Student: The target is a helix-turn-helix domain-containing protein from Actinomycetes, with this sequence: MLEQQYTPAEAAKIARRHVVTIRRDLVDKTLHGTQRVDGGRWLISEGCLSAYMAGAKCAHQAVTNVTPLRRSA

The starting binder is a nanobody: QVQLVESGGGLVQAGGSLRLSCTASGYINLGNYVAWYRQAPGKERELVAAIFSRDTTVYADSVKGRFTISRDNTKNTVSLQMDSLKPEDTAVYYCNALDRDRDTGESDFFWGQGTQVTVSS

Folding the sequences together gives this model.
């Protein structure tokens, strides 16, 4: 099965949080996400969204002990 | 006509078990995000368990080790096995599912009507 990617709006509904909170947590790296270009659309993997909902760190946050970097295309 | 239908609720003694099922009519594919929520009288609806498209699961702390969410894609069914039930688990249980249009990427969330679970002491 292909892993689903979620927008901040979808993640907000799933996590039952306001979308502004989701975006803040993406910027603050409390929630891991990727942007294809700086300032572009965020995408959140289901692994990272599920970890966020459980109050845990996903693989991108737990394995390296480094803050996930904002990506540019 | 597109709807989610919960079944399997009822009255059970504390320590007992129930198995809830969520099925969909019409176009809803339960192969993506599906979750069980519950709402007790006078309380807010809360997440119980969720399952994602690759079967990653999330559970509320209050049900971990007692409840198991599972999916059968051949039957388009998501189930919640509830073991070691407690009076605190008494609530209406709702199925919630994300349906996503493969071509446009547009998504909608659907709710069922709920099924009552009552746990007597």
């Amino acid at each position: 099965m292909l892993e689903q990617q979620y927008t901040p709006a979808e993640a907000a509904k799933i996590a039952r949080r306001h979308v502004v909170t989701i975006r803040r947590d993406l910027v603050d790296k409390t929630l891991h996400g990727t942007q294809r270009v700086d300032g572009g659309r965020w995408l959140i993997s289901e692994g990272c969204l599920s970890a966020y909902m459980a109050g845990a760190k996903c693989a991108h946050q737990a394995v390296t002990n480094v803050t996930p970097l904002r990506r540019s295309a | 006509q597109v709807q989610l239908v919960e079944s399997g609720g009822g009255l059970v003694q504390a320590g007992g078990s129930l198995r809830l099922s969520c099925t969909a009519s019409g176009y809803i594919n339960l192969g993506n995000y599906v979750a069980w929520y519950r709402q007790a009288p006078g309380k807010e609806r809360e997440l119980v368990a969720a399952i994602f498209s690759r079967d990653t699961t999330v559970y509320a702390d209050s049900v971990k080790g007692r409840f198991t969410i599972s999916r059968d894609n051949t039957k388009n069914t998501v189930s919640l096995q509830m073991d070691s039930l407690k009076p605190e688990d008494t609530a209406v249980y709702y199925c919630n599912a994300l349906d996503r249009d493969r071509d446009t990427g547009e998504s909608d969330f659907f709710w069922g009507q709920g099924t009552q679970v009552t746990v007597s002491s």

How does it sit on the target?

Tutor: All structures and binding outcomes here are computed predictions, with nothing measured. Numbering is sequential along each chain and follows no antibody scheme.

In the binder's CDR2 loop, F52 nestles among target Y6, I14, E46, L49, S50 and M53, while S53 and R54 hydrogen-bond to target E46. In CDR3, R100 and S107 engage target E10, L98 meets target Y6, and F109 covers target K13 and I14. Y33 in CDR1 also touches target I14, and framework Y37 rests against target R16. Each round starts from the best design so far, the parent sequence.

Student: Round 1 makes the substitutions R54H and T56N. R54 touches target E3 and E46, while T56 only grazes target E46 and S50. What happens?

Tutor: Predicted binding is about the same, so the parent sequence stays. H54 keeps the backbone hydrogen bond to target E46, and both new residues add hydrogen bonds to it, perhaps offsetting the lost E3 contact.

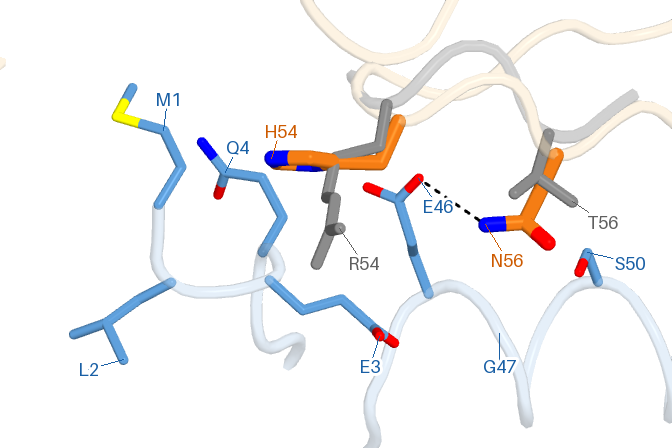
R54H and T56N near target E3, E46 and S50, with old side chains gray, new ones orange and target residues blue. Only one of the repeated predictions is pictured each time, with dashes for its possible hydrogen bonds; some don't hold up in repeat predictions, and the text doesn't count them.

Student: Round 2 pairs F52Q with R100N. F52 lies among target Y6, I14 and M53, and R100 bonds to target Q4 and forms a salt bridge with E10.

Tutor: The pair is predicted to diminish binding greatly, and the nanobody cannot be placed reliably. Losing the aromatic ring, the positive charge or both could be responsible.

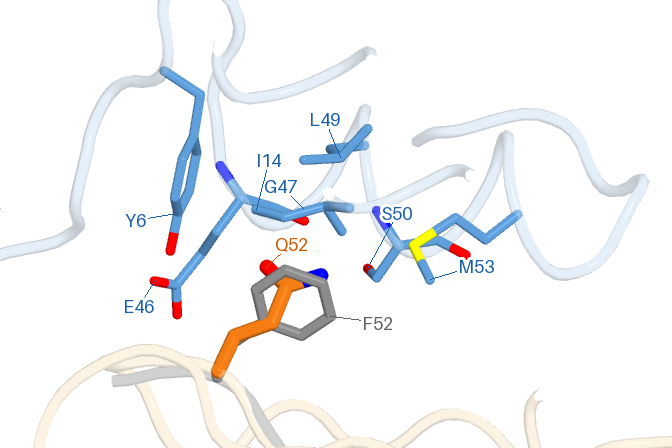
F52Q laid onto the earlier design's pose, among target Y6, I14, L49 and M53.

Student: What about G31S and N32H in round 3? G31 has no stable target contact, and N32 just brushes target Q4.

Tutor: They are predicted to leave binding essentially unchanged and are not kept. H32 leans more fully on target Q4 while binder F52 loses target L49, possibly an even trade.

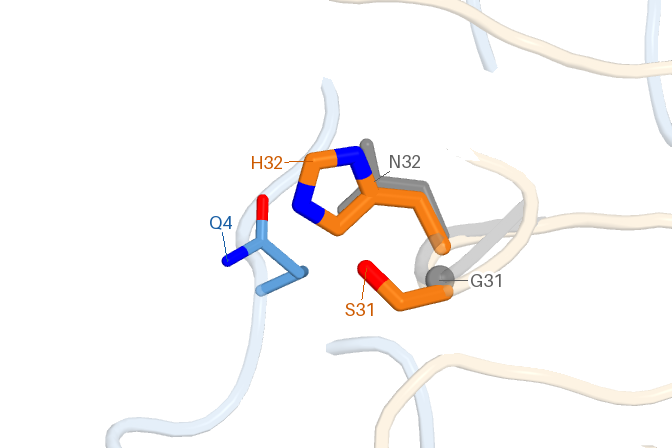
N32H and G31S with target Q4.

Student: Round 4 makes F52A alone, at the residue touching target Y6, I14, L49 and M53.

Tutor: This substitution is predicted to diminish binding sharply, leaving no dependable bound arrangement. Alanine's methyl group probably cannot cover the largely hydrophobic patch that the phenyl ring fills.

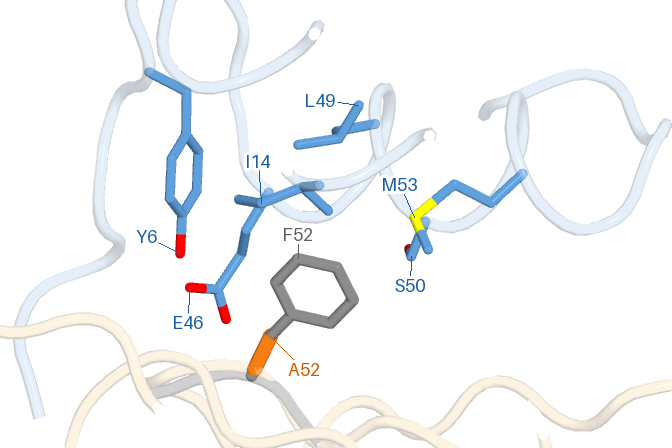
F52A laid onto the earlier design's pose, with target Y6, I14, L49 and M53.

Student: Round 5 combines R54Y, at the contact with target E3 and E46, and F109I, at the contact with target K13 and I14.

Tutor: Together they are predicted to boost binding, and both enter the parent sequence. Y54 lies along target L2, E3, Q4 and E46, keeping its backbone bond, while I109 touches only target K13. Binder S53 shifts from target E46 to Q4, and binder T56 gains a backbone hydrogen bond to E46. The broad tyrosine ring may suit the target's N-terminal loop, though this round cannot divide the credit.

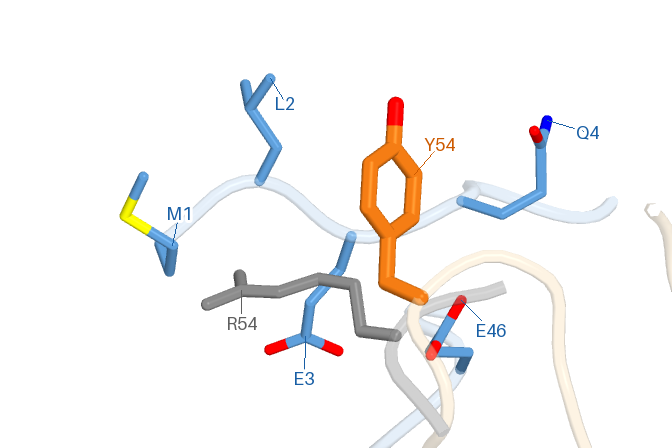
R54Y beside target L2, E3, Q4 and E46.

Student: Round 6 makes F52Y and Y54F, adding a hydroxyl to the ring by target Y6 and M53 and removing one from the ring along target L2 to Q4.

Tutor: The exchange is predicted to diminish binding severely, with no trustworthy placement. A hydroxyl may be hard to bury at position 52, but Y54F could also contribute.

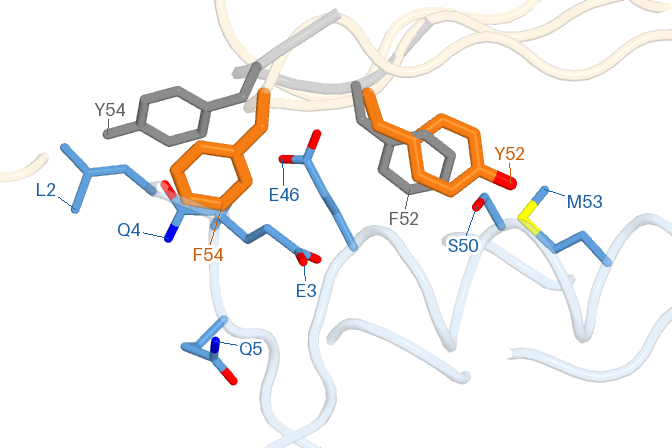
F52Y and Y54F laid onto the earlier design's pose, near target L2, Q4, E46 and M53.

Student: In round 7, T104S changes a residue with no lasting target contact, and I109V changes one touching target K13.

Tutor: Computed binding holds about level, and the parent sequence stands. V109 still reaches target K13, which binder L98 now touches too, so a smaller hydrophobic side chain seems adequate.

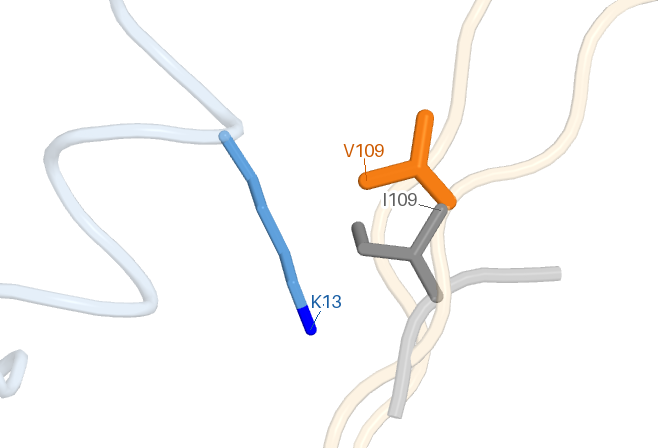
I109V next to target K13.

Student: Round 8 brings Y54G and R102E. Y54 spans target L2, E3, Q4 and E46, whereas R102 has no regular partner on the target.

Tutor: These are predicted to diminish binding. G54 retains only the backbone bond to target E46, and E102 makes no stable contact. Losing the ring's surface is a likely cause, although the charge reversal may matter too.

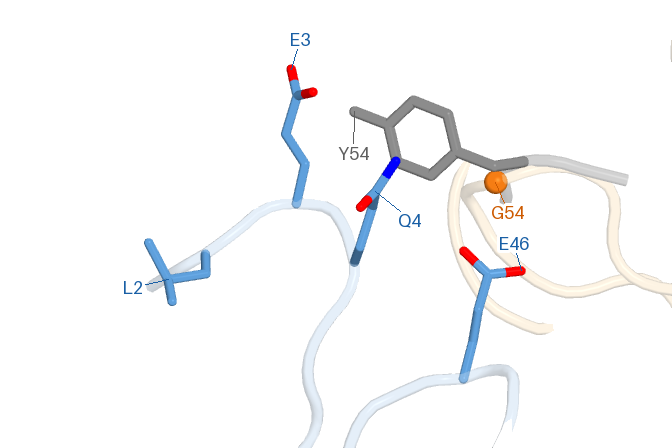
Y54G with target L2, E3, Q4 and E46.

Student: Round 9 tries R100F and S107Y. R100 touches target Q4, bonds to the Q5 backbone and pairs with E10. S107 hydrogen-bonds to target E10 and, through its backbone, K13.

Tutor: The predicted effect is greatly diminished binding. F100 rests against target Y6, E10 and I14, and Y107 against E10, but the salt bridge and those hydrogen bonds disappear. Covering a carboxylate while removing its polar partners is probably costly.

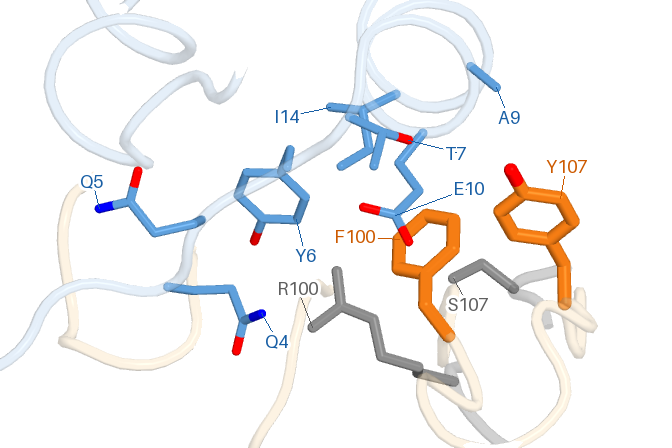
R100F and S107Y around target Q5, Y6, E10 and I14.

Student: And T56Q with V58L in round 10? T56 hydrogen-bonds to target E46 through backbone and side chain, and V58 touches target S50.

Tutor: That combination is predicted to diminish binding steeply. Q56 leaves target E46 for S50, L58 moves to target M53 and A54, and binder F52 loses target I14 and M53. The longer side chains may push CDR2 out of register.

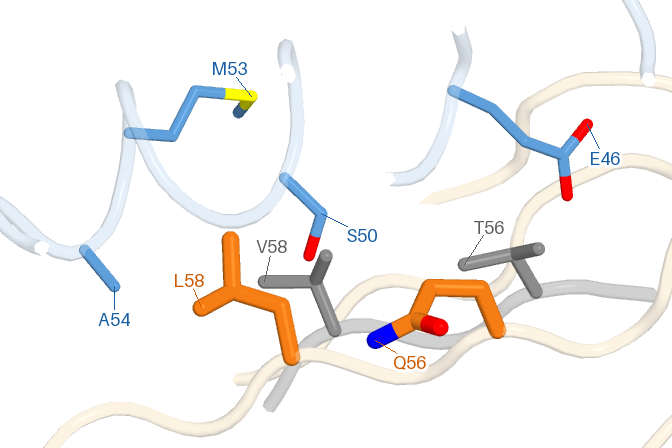
T56Q and V58L near target E46, S50, M53 and A54.

Student: Round 11 introduces F52K and T56R. Both old residues contact target E46, with F52 also covering the patch around target L49 and M53.

Tutor: Predicted binding is far weaker, and no convincing complex emerges. Despite the nearby acidic E46, lysine is probably a poor match for such a nonpolar patch. The arginine's share cannot be separated.

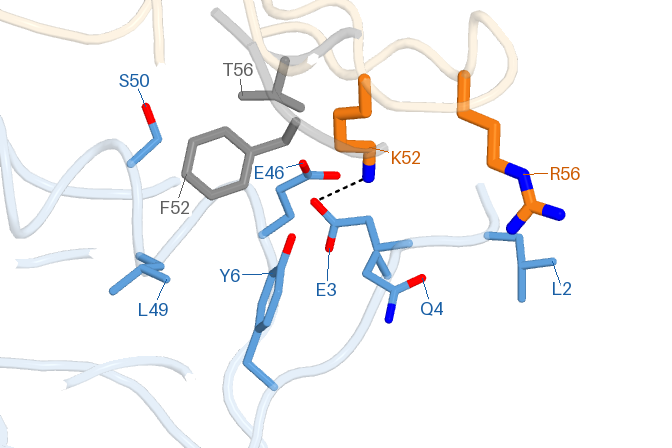
F52K and T56R with target Y6, E46, L49 and S50.

Student: Round 12 has T56A, at the residue bonded to target E46, and R100K, at the one bonded to target Q5 and E10.

Tutor: They are predicted to diminish binding greatly. K100 preserves the salt bridge and the bond to the target Q5 backbone, but A56 loses target E46 and merely skims S50. That suggests the missing threonine matters, even though binder S53 regains its E46 bonds. The lysine may still contribute.

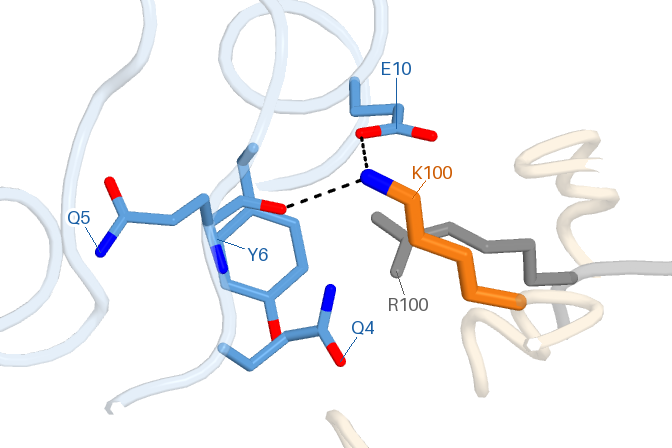
R100K beside target Q4, Q5, Y6 and E10.

Student: Round 13 changes those same partners of target E46 and E10, this time with T56S and R100E.

Tutor: Modelled binding diminishes drastically, and the placement is too uncertain to read contacts from. Serine retains a hydroxyl, whereas E100 would face the like charge of target E10, so repulsion is a plausible cause.

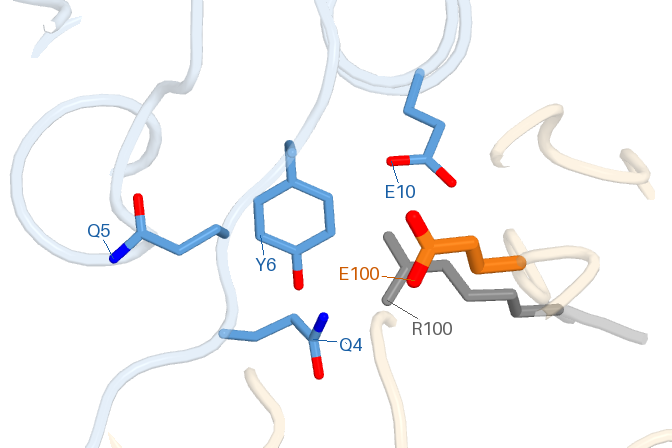
R100E laid onto the earlier design's pose, near target Q4, Q5, Y6 and E10.

Student: Round 14 is D99Y alone. D99 sits in CDR3 without a consistent target contact.

Tutor: It is predicted to diminish binding. Y99 has no stable contact either, but binder L98 shifts from target E10 to Y6, and binder T56 loses its backbone bond to target E46. The effect seems indirect, perhaps through loop shape.

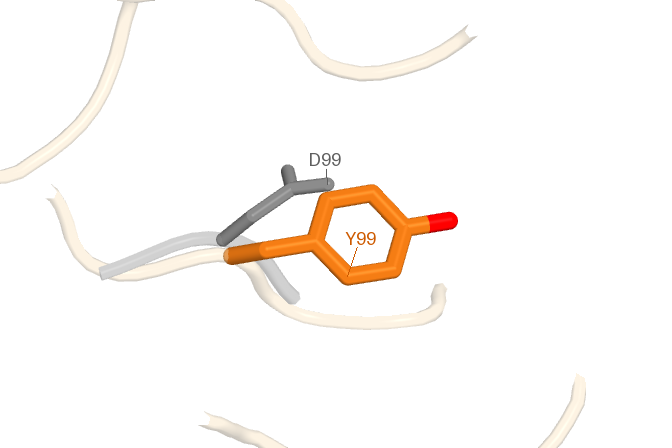
D99Y, with no target residue close enough to draw.

Student: Round 15 combines D99Y, at that noncontacting position, with D55N. D55 only grazes target E46.

Tutor: This pair is predicted to boost binding, and both substitutions join the parent sequence. N55 still only grazes target E46. Binder N32 gains a hydrogen bond to target Y6, binder L98 trades target E10 and I14 for Y6, and binder W111 loses target R16. Comparison with round 14 shows that D55N helps when Y99 is present, perhaps by removing a negative charge near target E46.

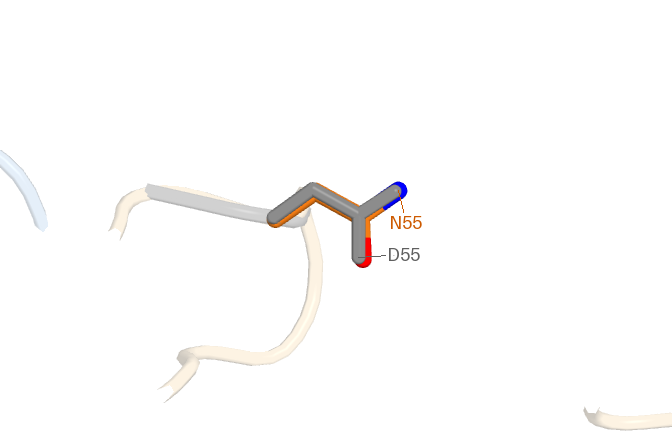
D55N, with no target residue near enough to show.

Student: Round 16 makes Y54R, restoring the starting residue where tyrosine meets target L2, E3, Q4 and E46.

Tutor: The reversal is predicted to diminish binding. R54 keeps its contact and backbone bond with target E46 but loses the N-terminal loop. This isolates position 54 and supports the idea that tyrosine's coverage of that loop is useful.

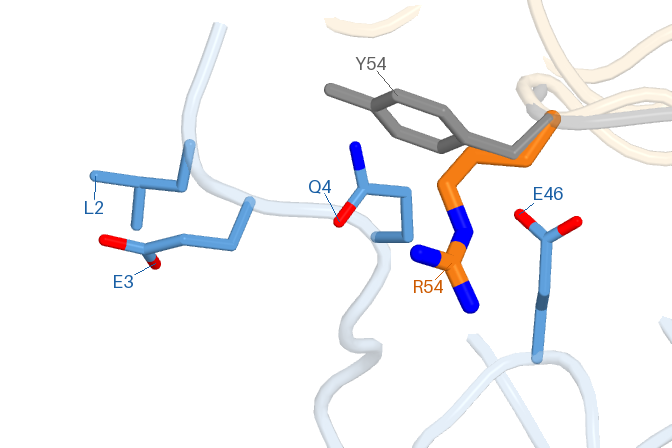
Y54R beside target L2, E3, Q4 and E46.

Student: Round 17 pairs N32V with F52W. N32 hydrogen-bonds to target Y6, and F52 occupies the patch that includes target Y6, I14 and M53.

Tutor: These substitutions are predicted to diminish binding strongly. V32 touches target Y6 without the hydrogen bond, and W52 keeps most of the patch but misses I14. Binder T56 loses its bonds to target E46, and binder Y54 loses target L2. The larger ring may displace CDR2, though neither substitution is tested alone.

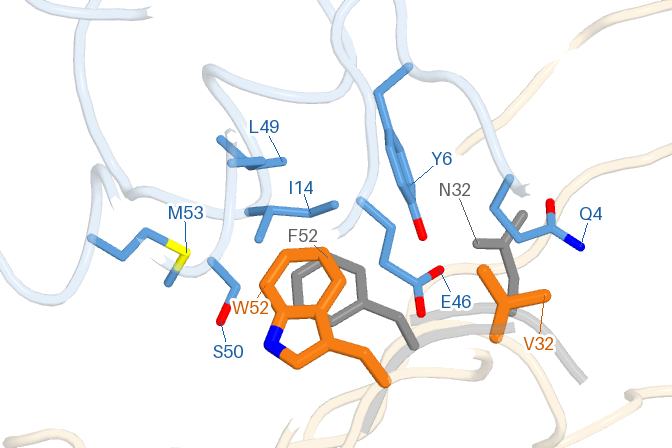
F52W and N32V among target Y6, I14, E46 and M53.

Student: Round 18 is G31D, at a CDR1 position with no persistent target contact.

Tutor: G31D is predicted to boost binding and is carried forward. Binder S53 and R100 gain hydrogen bonds to target Q4, and binder W111 regains target R16. D31 itself makes no stable contact, so direct contacts do not explain the gain.

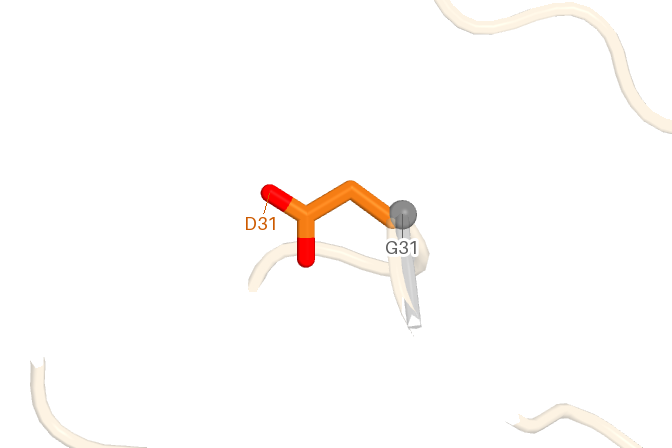
G31D, with no target residue within drawing distance.

Student: Round 19 tries T56L and I109F. T56 is bonded to target E46, and I109 rests on target K13.

Tutor: The pair is predicted to diminish binding greatly, so the parent sequence stays. F109 spreads over target E10, K13 and I14, while L56 touches target E46 and S50 without hydrogen bonds. Since the starting design accommodates F109, the lost threonine bonds seem the likelier cause.

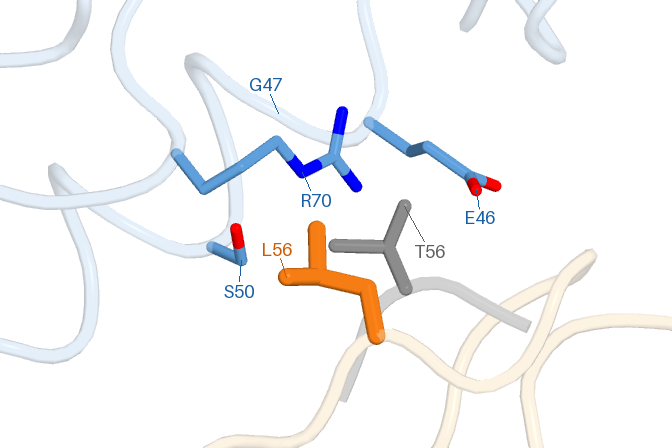
T56L near target E46, G47 and S50.

Student: Which design is best overall?

Tutor: The one from round 18, carrying G31D, R54Y, D55N, D99Y and F109I. Together these are predicted to boost binding greatly over the start, with a confidently modelled interface. Its sequence is: QVQLVESGGGLVQAGGSLRLSCTASGYINLDNYVAWYRQAPGKERELVAAIFSYNTTVYADSVKGRFTISRDNTKNTVSLQMDSLKPEDTAVYYCNALYRDRDTGESDIFWGQGTQVTVSS

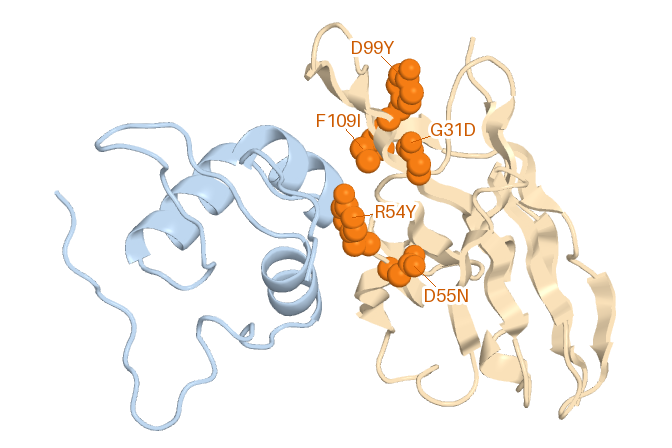
The whole final complex, with the target pale blue, the binder pale orange and side chains that differ from the start as orange spheres.

Student: What does this target want from a binder?

Tutor: The predictions favor phenylalanine at binder position 52, against the hydrophobic patch around target Y6, I14 and L49. Alanine there is very costly on its own, and every pair containing a polar, charged or larger replacement also fares far worse. They favor tyrosine at 54 along target L2 to Q4, and a compact hydrogen-bonding residue at 56 for target E46. Threonine serves there, with asparagine tolerated in an early pairing.

In CDR3, they favor keeping R100 and S107 as polar partners for target E10, while isoleucine or valine at 109 suffices for target K13. Positions with little direct contact count too, with aspartate preferred at binder 31 and asparagine at 55 alongside Y99.

The changes to avoid are replacing F52, removing the ring at 54, putting nonpolar or long side chains at 56, and facing target E10 with aromatic or acidic residues. The cautions about position 56 and target E10 rest on paired substitutions, so they are less certain.